# Fitting a Nanobody to an Archaeal DUF7352 Protein

A phenylalanine on one of the target's strands sits at the heart of the binding site, with an aromatic neighbourhood around it and a lysine-bearing loop nearby. The target is an archaeal DUF7352 domain-containing protein, possibly a single domain of it, and the binder is a nanobody of 114 residues, numbered sequentially along its chain. Every structure and binding effect described here is computed, not measured.

Target sequence: MKIFKYELKITDYQSLYLFEGAKILHIAEQDGKLFLWALVNPVAKHSWTVKIRIVGKGDSFNDIEEFPDFLGTAIMRSGSLVFHVFANLETKKQ

Starting nanobody: QVQLQESGGGLVQAGGSLRLSCAASGSPIEIFPVGWYRQAPGKQREFVAISAGEETDYAGSVKGRFTISRDNAKNTVYLQMNSLEPEDTAVYYCNVNKPRRDYWGQGTQVTVSA

That phenylalanine is target F19, initially met by binder P33, I50 and A52. The nanobody's CDR2 runs beside target F4 and K5, CDR1 covers target Y17, and CDR3 reaches the target stretch from A44 to S47. Each step alters the incumbent, the best design so far, and is judged against it.

## 1. G53Y

G53Y, in CDR2, ranks far lower than the starting design. The glycine only grazes target K5 and Y6, and with tyrosine the complex cannot be modelled with confidence. Probably the ring lacks room, or the loop needs glycine's backbone freedom.

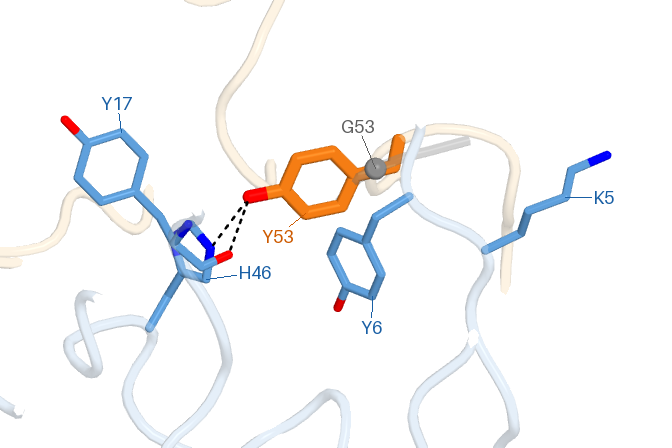
G53Y beside target K5, Y6, Y17 and H46, with the old side chain gray, the new one orange and target residues blue, as in all close-ups. Dashes in these pictures mark polar contacts in a single prediction; only those that persist from model to model count as bonds in the text.

## 2. E54L/E55D

The predicted effect of E54L/E55D is positive, and this CDR2 variant becomes the incumbent. Leucine keeps the main-chain hydrogen bond to target K5 and the contacts with K5 and F35, loses contact with Y6, and removes a negative charge near target E7. The shorter D55 no longer lies against the target's K5 but still bonds to its backbone and touches F4. Relief of charge repulsion is a plausible explanation, although neither substitution is tested alone.

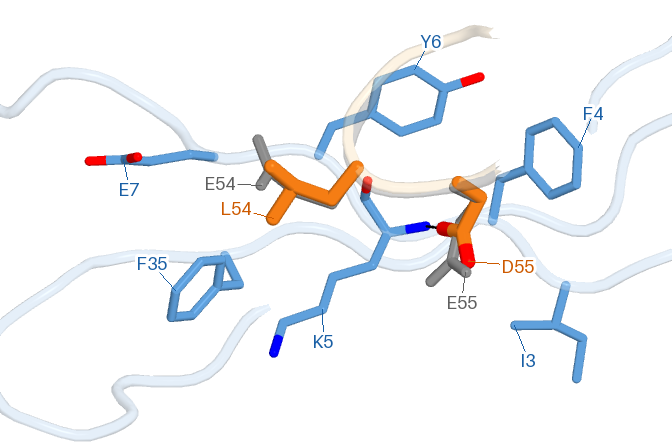
E54L/E55D with target I3 to E7 and F35.

## 3. F32D/I50P

F32D/I50P ranks much lower, leaving no dependable model of the complex. In the incumbent, F32 of CDR1 rests against target Y17 and I50 of CDR2 against target F19. Aspartate replaces a nonpolar ring with a charge, while proline constrains the backbone and removes its hydrogen-bond donor, so either could be responsible.

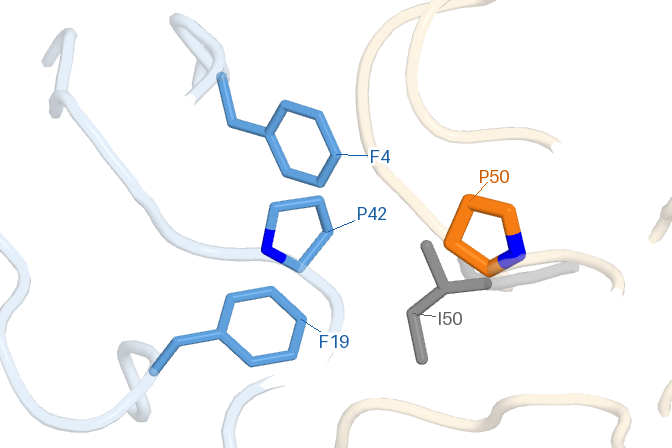
I50P laid onto the earlier design's pose, with target F4, F19 and P42.

## 4. G53D/D55Q

For G53D/D55Q the predicted effect is strongly negative, and the binder's placement becomes uncertain. Glutamine replaces the aspartate that touches target F4 and bonds to the K5 backbone, while G53, close to target K5 and Y6, again acquires a side chain. Together with step 1, this suggests a need for glycine, though D55Q may contribute.

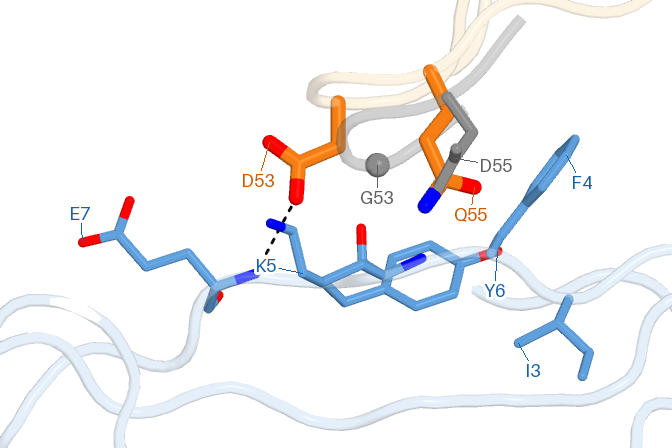
G53D/D55Q with target I3 to E7.

## 5. P33V

P33V ranks lower than the incumbent. Both residues contact target F19 from CDR1, so the contacts do not explain the loss. Proline's rigidity may help hold the loop in shape.

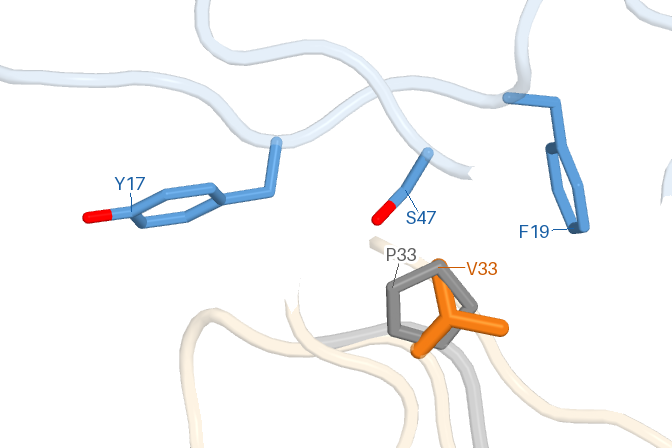
P33V with target Y17, F19 and S47.

## 6. I31V/K98M

With I31V/K98M the design ranks higher, and both substitutions are carried forward. Valine preserves the CDR1 contact with target Y17. In CDR3, lysine only brushes target S47, and methionine brushes H46 as well. Elsewhere, binder D102 gains contact with target K45, while binder N97 loses a hydrogen bond to S47. Removing a positive charge may help CDR3 settle near the target's K45, but the credit cannot be divided.

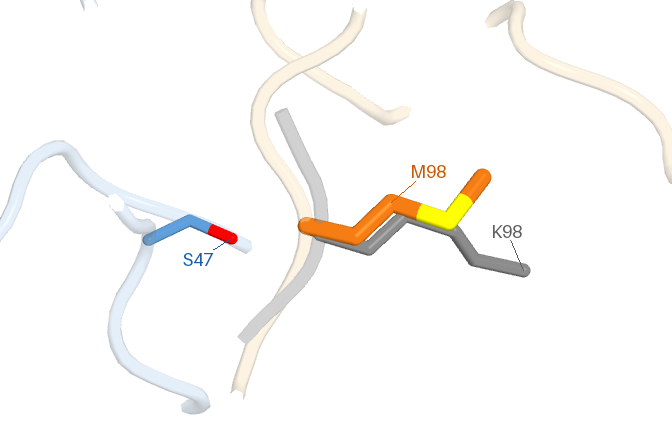
K98M beside target S47.

## 7. A52W/D55L

A52W/D55L has a large negative predicted effect, with no reliable binding geometry. The small A52 fits against target F4 and F19, where tryptophan probably cannot be accommodated. Leucine also lacks the polar side chain with which D55 bonds to the backbone of target K5.

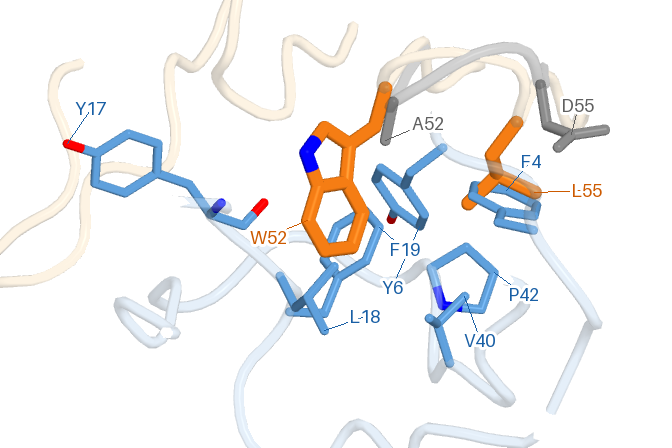
A52W/D55L laid onto the earlier design's pose, with target residues including F4, Y6, Y17 and F19.

## 8. V31I/L54Y

V31I/L54Y ranks far below the incumbent. Isoleucine still meets target Y17. Tyrosine retains leucine's interactions with target K5 and F35 and adds a hydrogen bond to E7, while binder D102 loses contact with target K45. Since earlier incumbents carry I31, suspicion falls on the bulky tyrosine, without proof. An extra hydrogen bond evidently does not guarantee a better design.

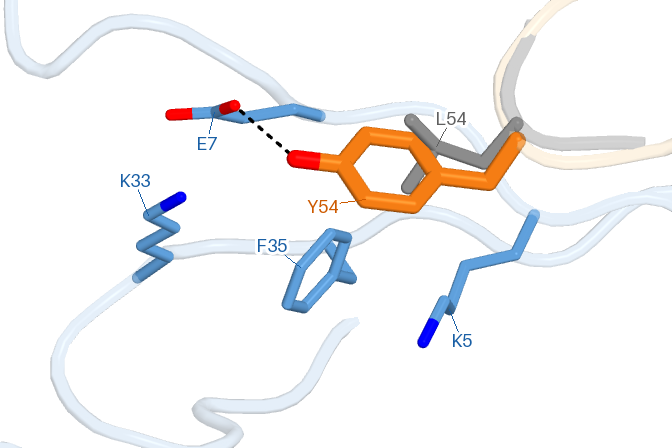
L54Y with target K5, E7, K33 and F35.

## 9. V31P

The predicted effect of V31P is roughly neutral, and valine stays. Proline touches target Y17 just as valine does, suggesting that more than one compact nonpolar residue can serve here.

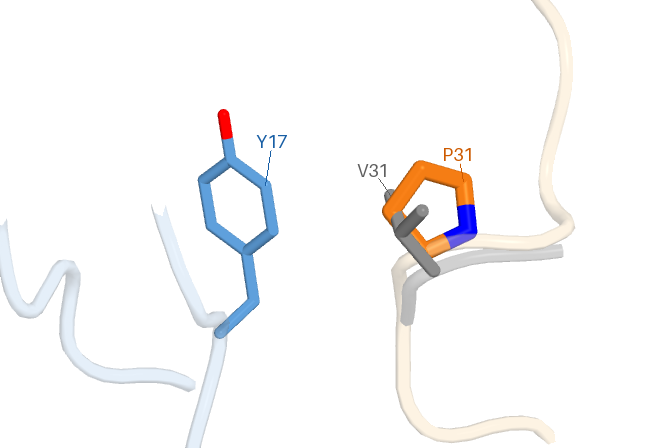
V31P beside target Y17.

## 10. D102Q

D102Q ranks about level with the incumbent and is not adopted. Glutamine maintains the CDR3 contact with target K45 and adds a hydrogen bond to its backbone. The negative charge therefore seems dispensable, or the new bond offsets its loss.

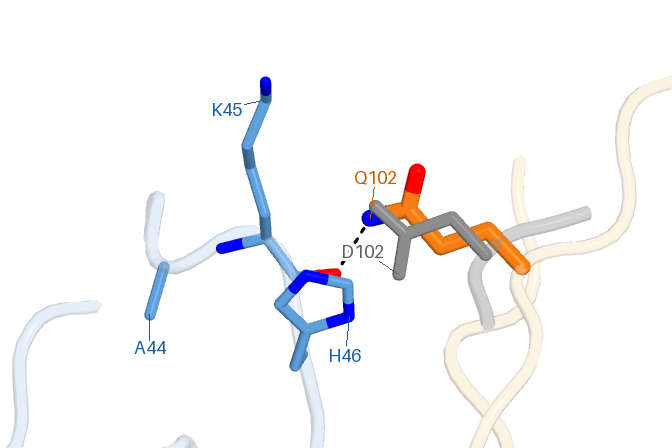
D102Q with target A44, K45 and H46.

## 11. P33S/P99I

Under P33S/P99I the design ranks much lower. Serine still touches target F19, isoleucine in CDR3 still touches target Y17, and binder N97 regains its hydrogen bond to target S47. These contacts offer no explanation. Losing both prolines may loosen the loops, consistent with step 5.

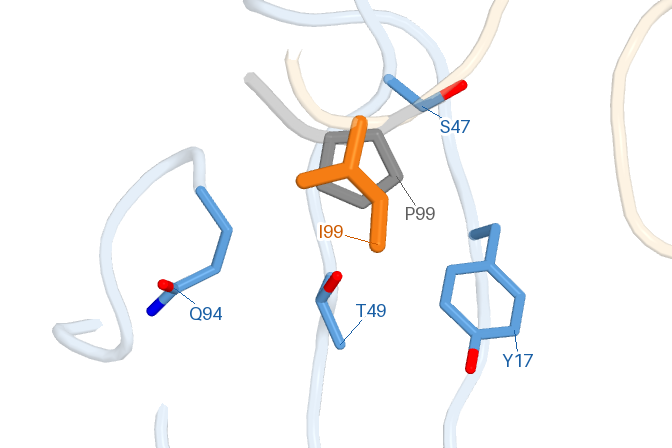
P99I with target Y17, S47, T49 and Q94.

## 12. I50D

The predicted effect of I50D is sharply negative. Aspartate remains against target F19 and, like binder D57, now touches target P42, while binder N97 loses a hydrogen bond to the backbone of target S47. The likely cost is stripping water from a carboxylate to place it on a nonpolar surface that suits isoleucine.

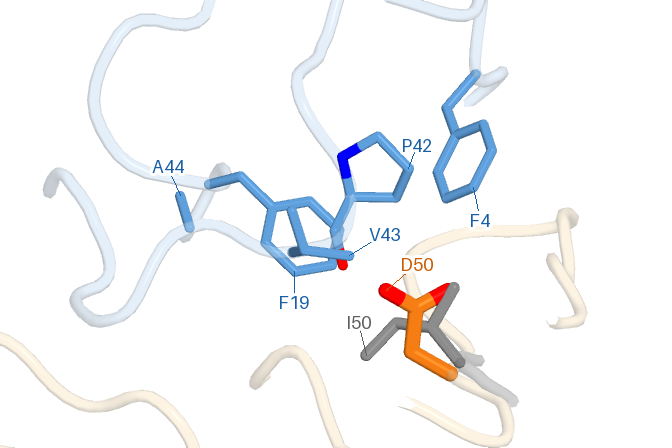
I50D with target F4, F19, P42, V43 and A44.

## 13. L54G/P99V

L54G/P99V ranks far lower, and its position on the target is unresolved. Glycine removes the side chain lying against target K5 and F35, and valine replaces the proline against target Y17. Both loops may become more flexible, but the two effects cannot be separated.

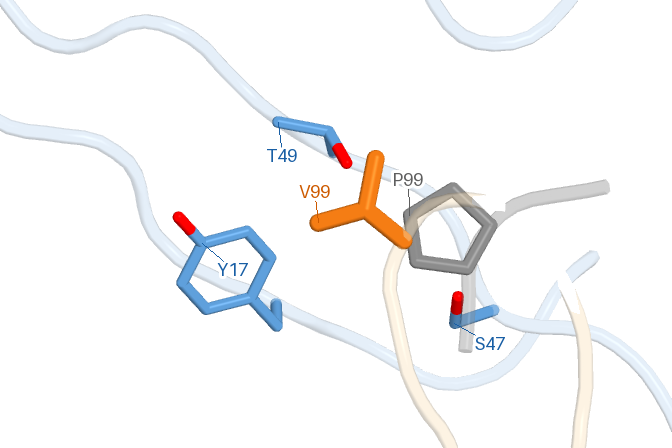
P99V with target Y17, S47 and T49.

## 14. N97K

N97K has a positive predicted effect and yields a new incumbent. Asparagine in CDR3 lies against target H46 and S47, bonding to their backbones. Lysine extends along target F19, A44, K45 and H46 and bonds to the A44 backbone, while the main-chain bond to S47 persists. Binder D57 also gains contact with target P42. Lysine's shape probably explains the gain: its hydrocarbon stem can cover an aromatic ring while its amine reaches a backbone carbonyl.

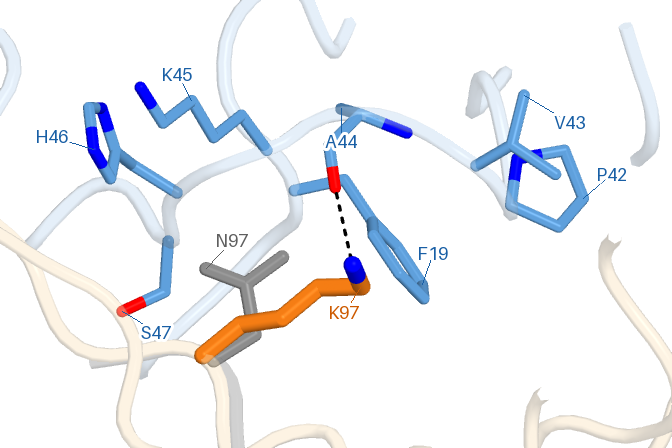
N97K with target F19 and P42 to S47.

## 15. G53Y/K97E

G53Y/K97E ranks much lower, and no trustworthy complex emerges. Glutamate cannot donate lysine's hydrogen bond to the backbone of target A44. However, tyrosine at binder position 53, beside target K5 and Y6, is already very damaging alone in step 1, so little can be concluded about K97E.

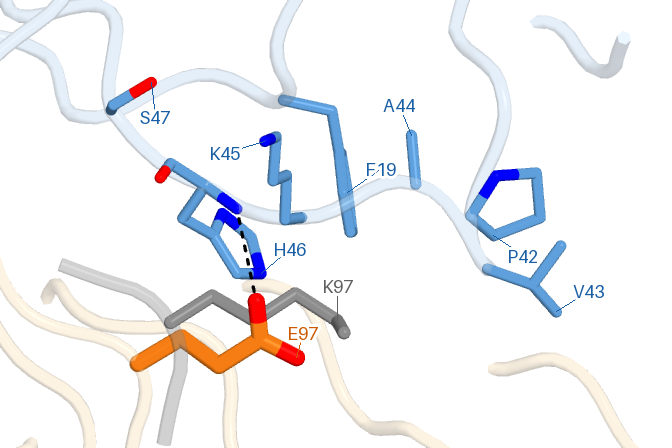
K97E with target F19 and P42 to S47.

## 16. I50P/D55P

For I50P/D55P the predicted effect is heavily negative, with the binding mode left undetermined. The prolines replace the isoleucine against target F19 and the aspartate that touches target F4 and bonds to the K5 backbone. Either may distort CDR2.

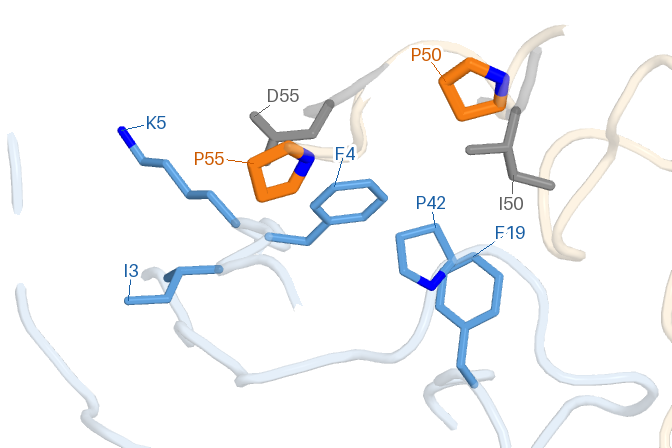
I50P/D55P laid onto the earlier design's pose, with target I3, F4, K5, F19 and P42.

## What the target asks of a binder

The best design is the incumbent from step 14, carrying I31V/E54L/E55D/N97K/K98M. It ranks far higher than the start, and its interface is predicted with confidence.

Final nanobody: QVQLQESGGGLVQAGGSLRLSCAASGSPIEVFPVGWYRQAPGKQREFVAISAGLDTDYAGSVKGRFTISRDNAKNTVYLQMNSLEPEDTAVYYCNVKMPRRDYWGQGTQVTVSA

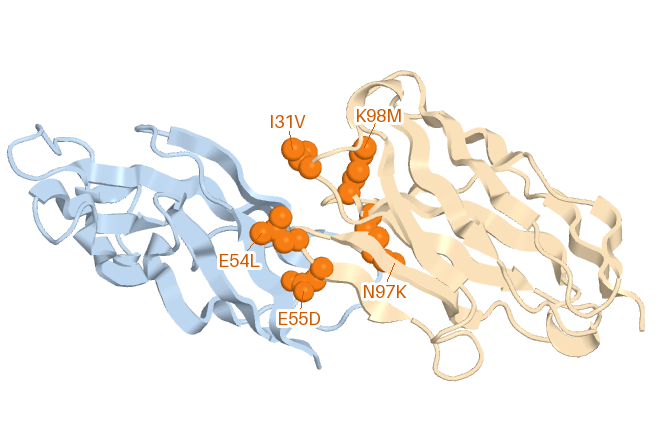
The final complex, with the target pale blue, the binder pale orange and side chains that differ from the start as orange spheres.

The predictions favor nonpolar cover for the target's aromatic residues. Binder P33, I50 and A52 meet target F19, with A52 also against F4, while F32, P99 and a compact residue at binder position 31 meet target Y17.

Backbone hydrogen bonds flank this patch. In CDR2, the preferred arrangement is a flexible G53, a medium-sized nonpolar L54 and a short polar D55, the last two bonding to target K5. In CDR3, the long K97 bridges target F19 and A44, and both it and M98 bond through their main chains to target S47. Binder position 102 accepts aspartate or glutamine. The salt bridge from binder D57 to target K2 and the contact of framework F47 with target V43 are present in both the first and final designs, but are untested.

The predictions argue most directly against aspartate at binder position 50, tyrosine at 53 and loss of proline at 33. Less certainly, since the evidence comes from paired substitutions, they discourage a negative charge near target E7, bulky rings at binder positions 52 and 54, new prolines in CDR2, and replacement of P99.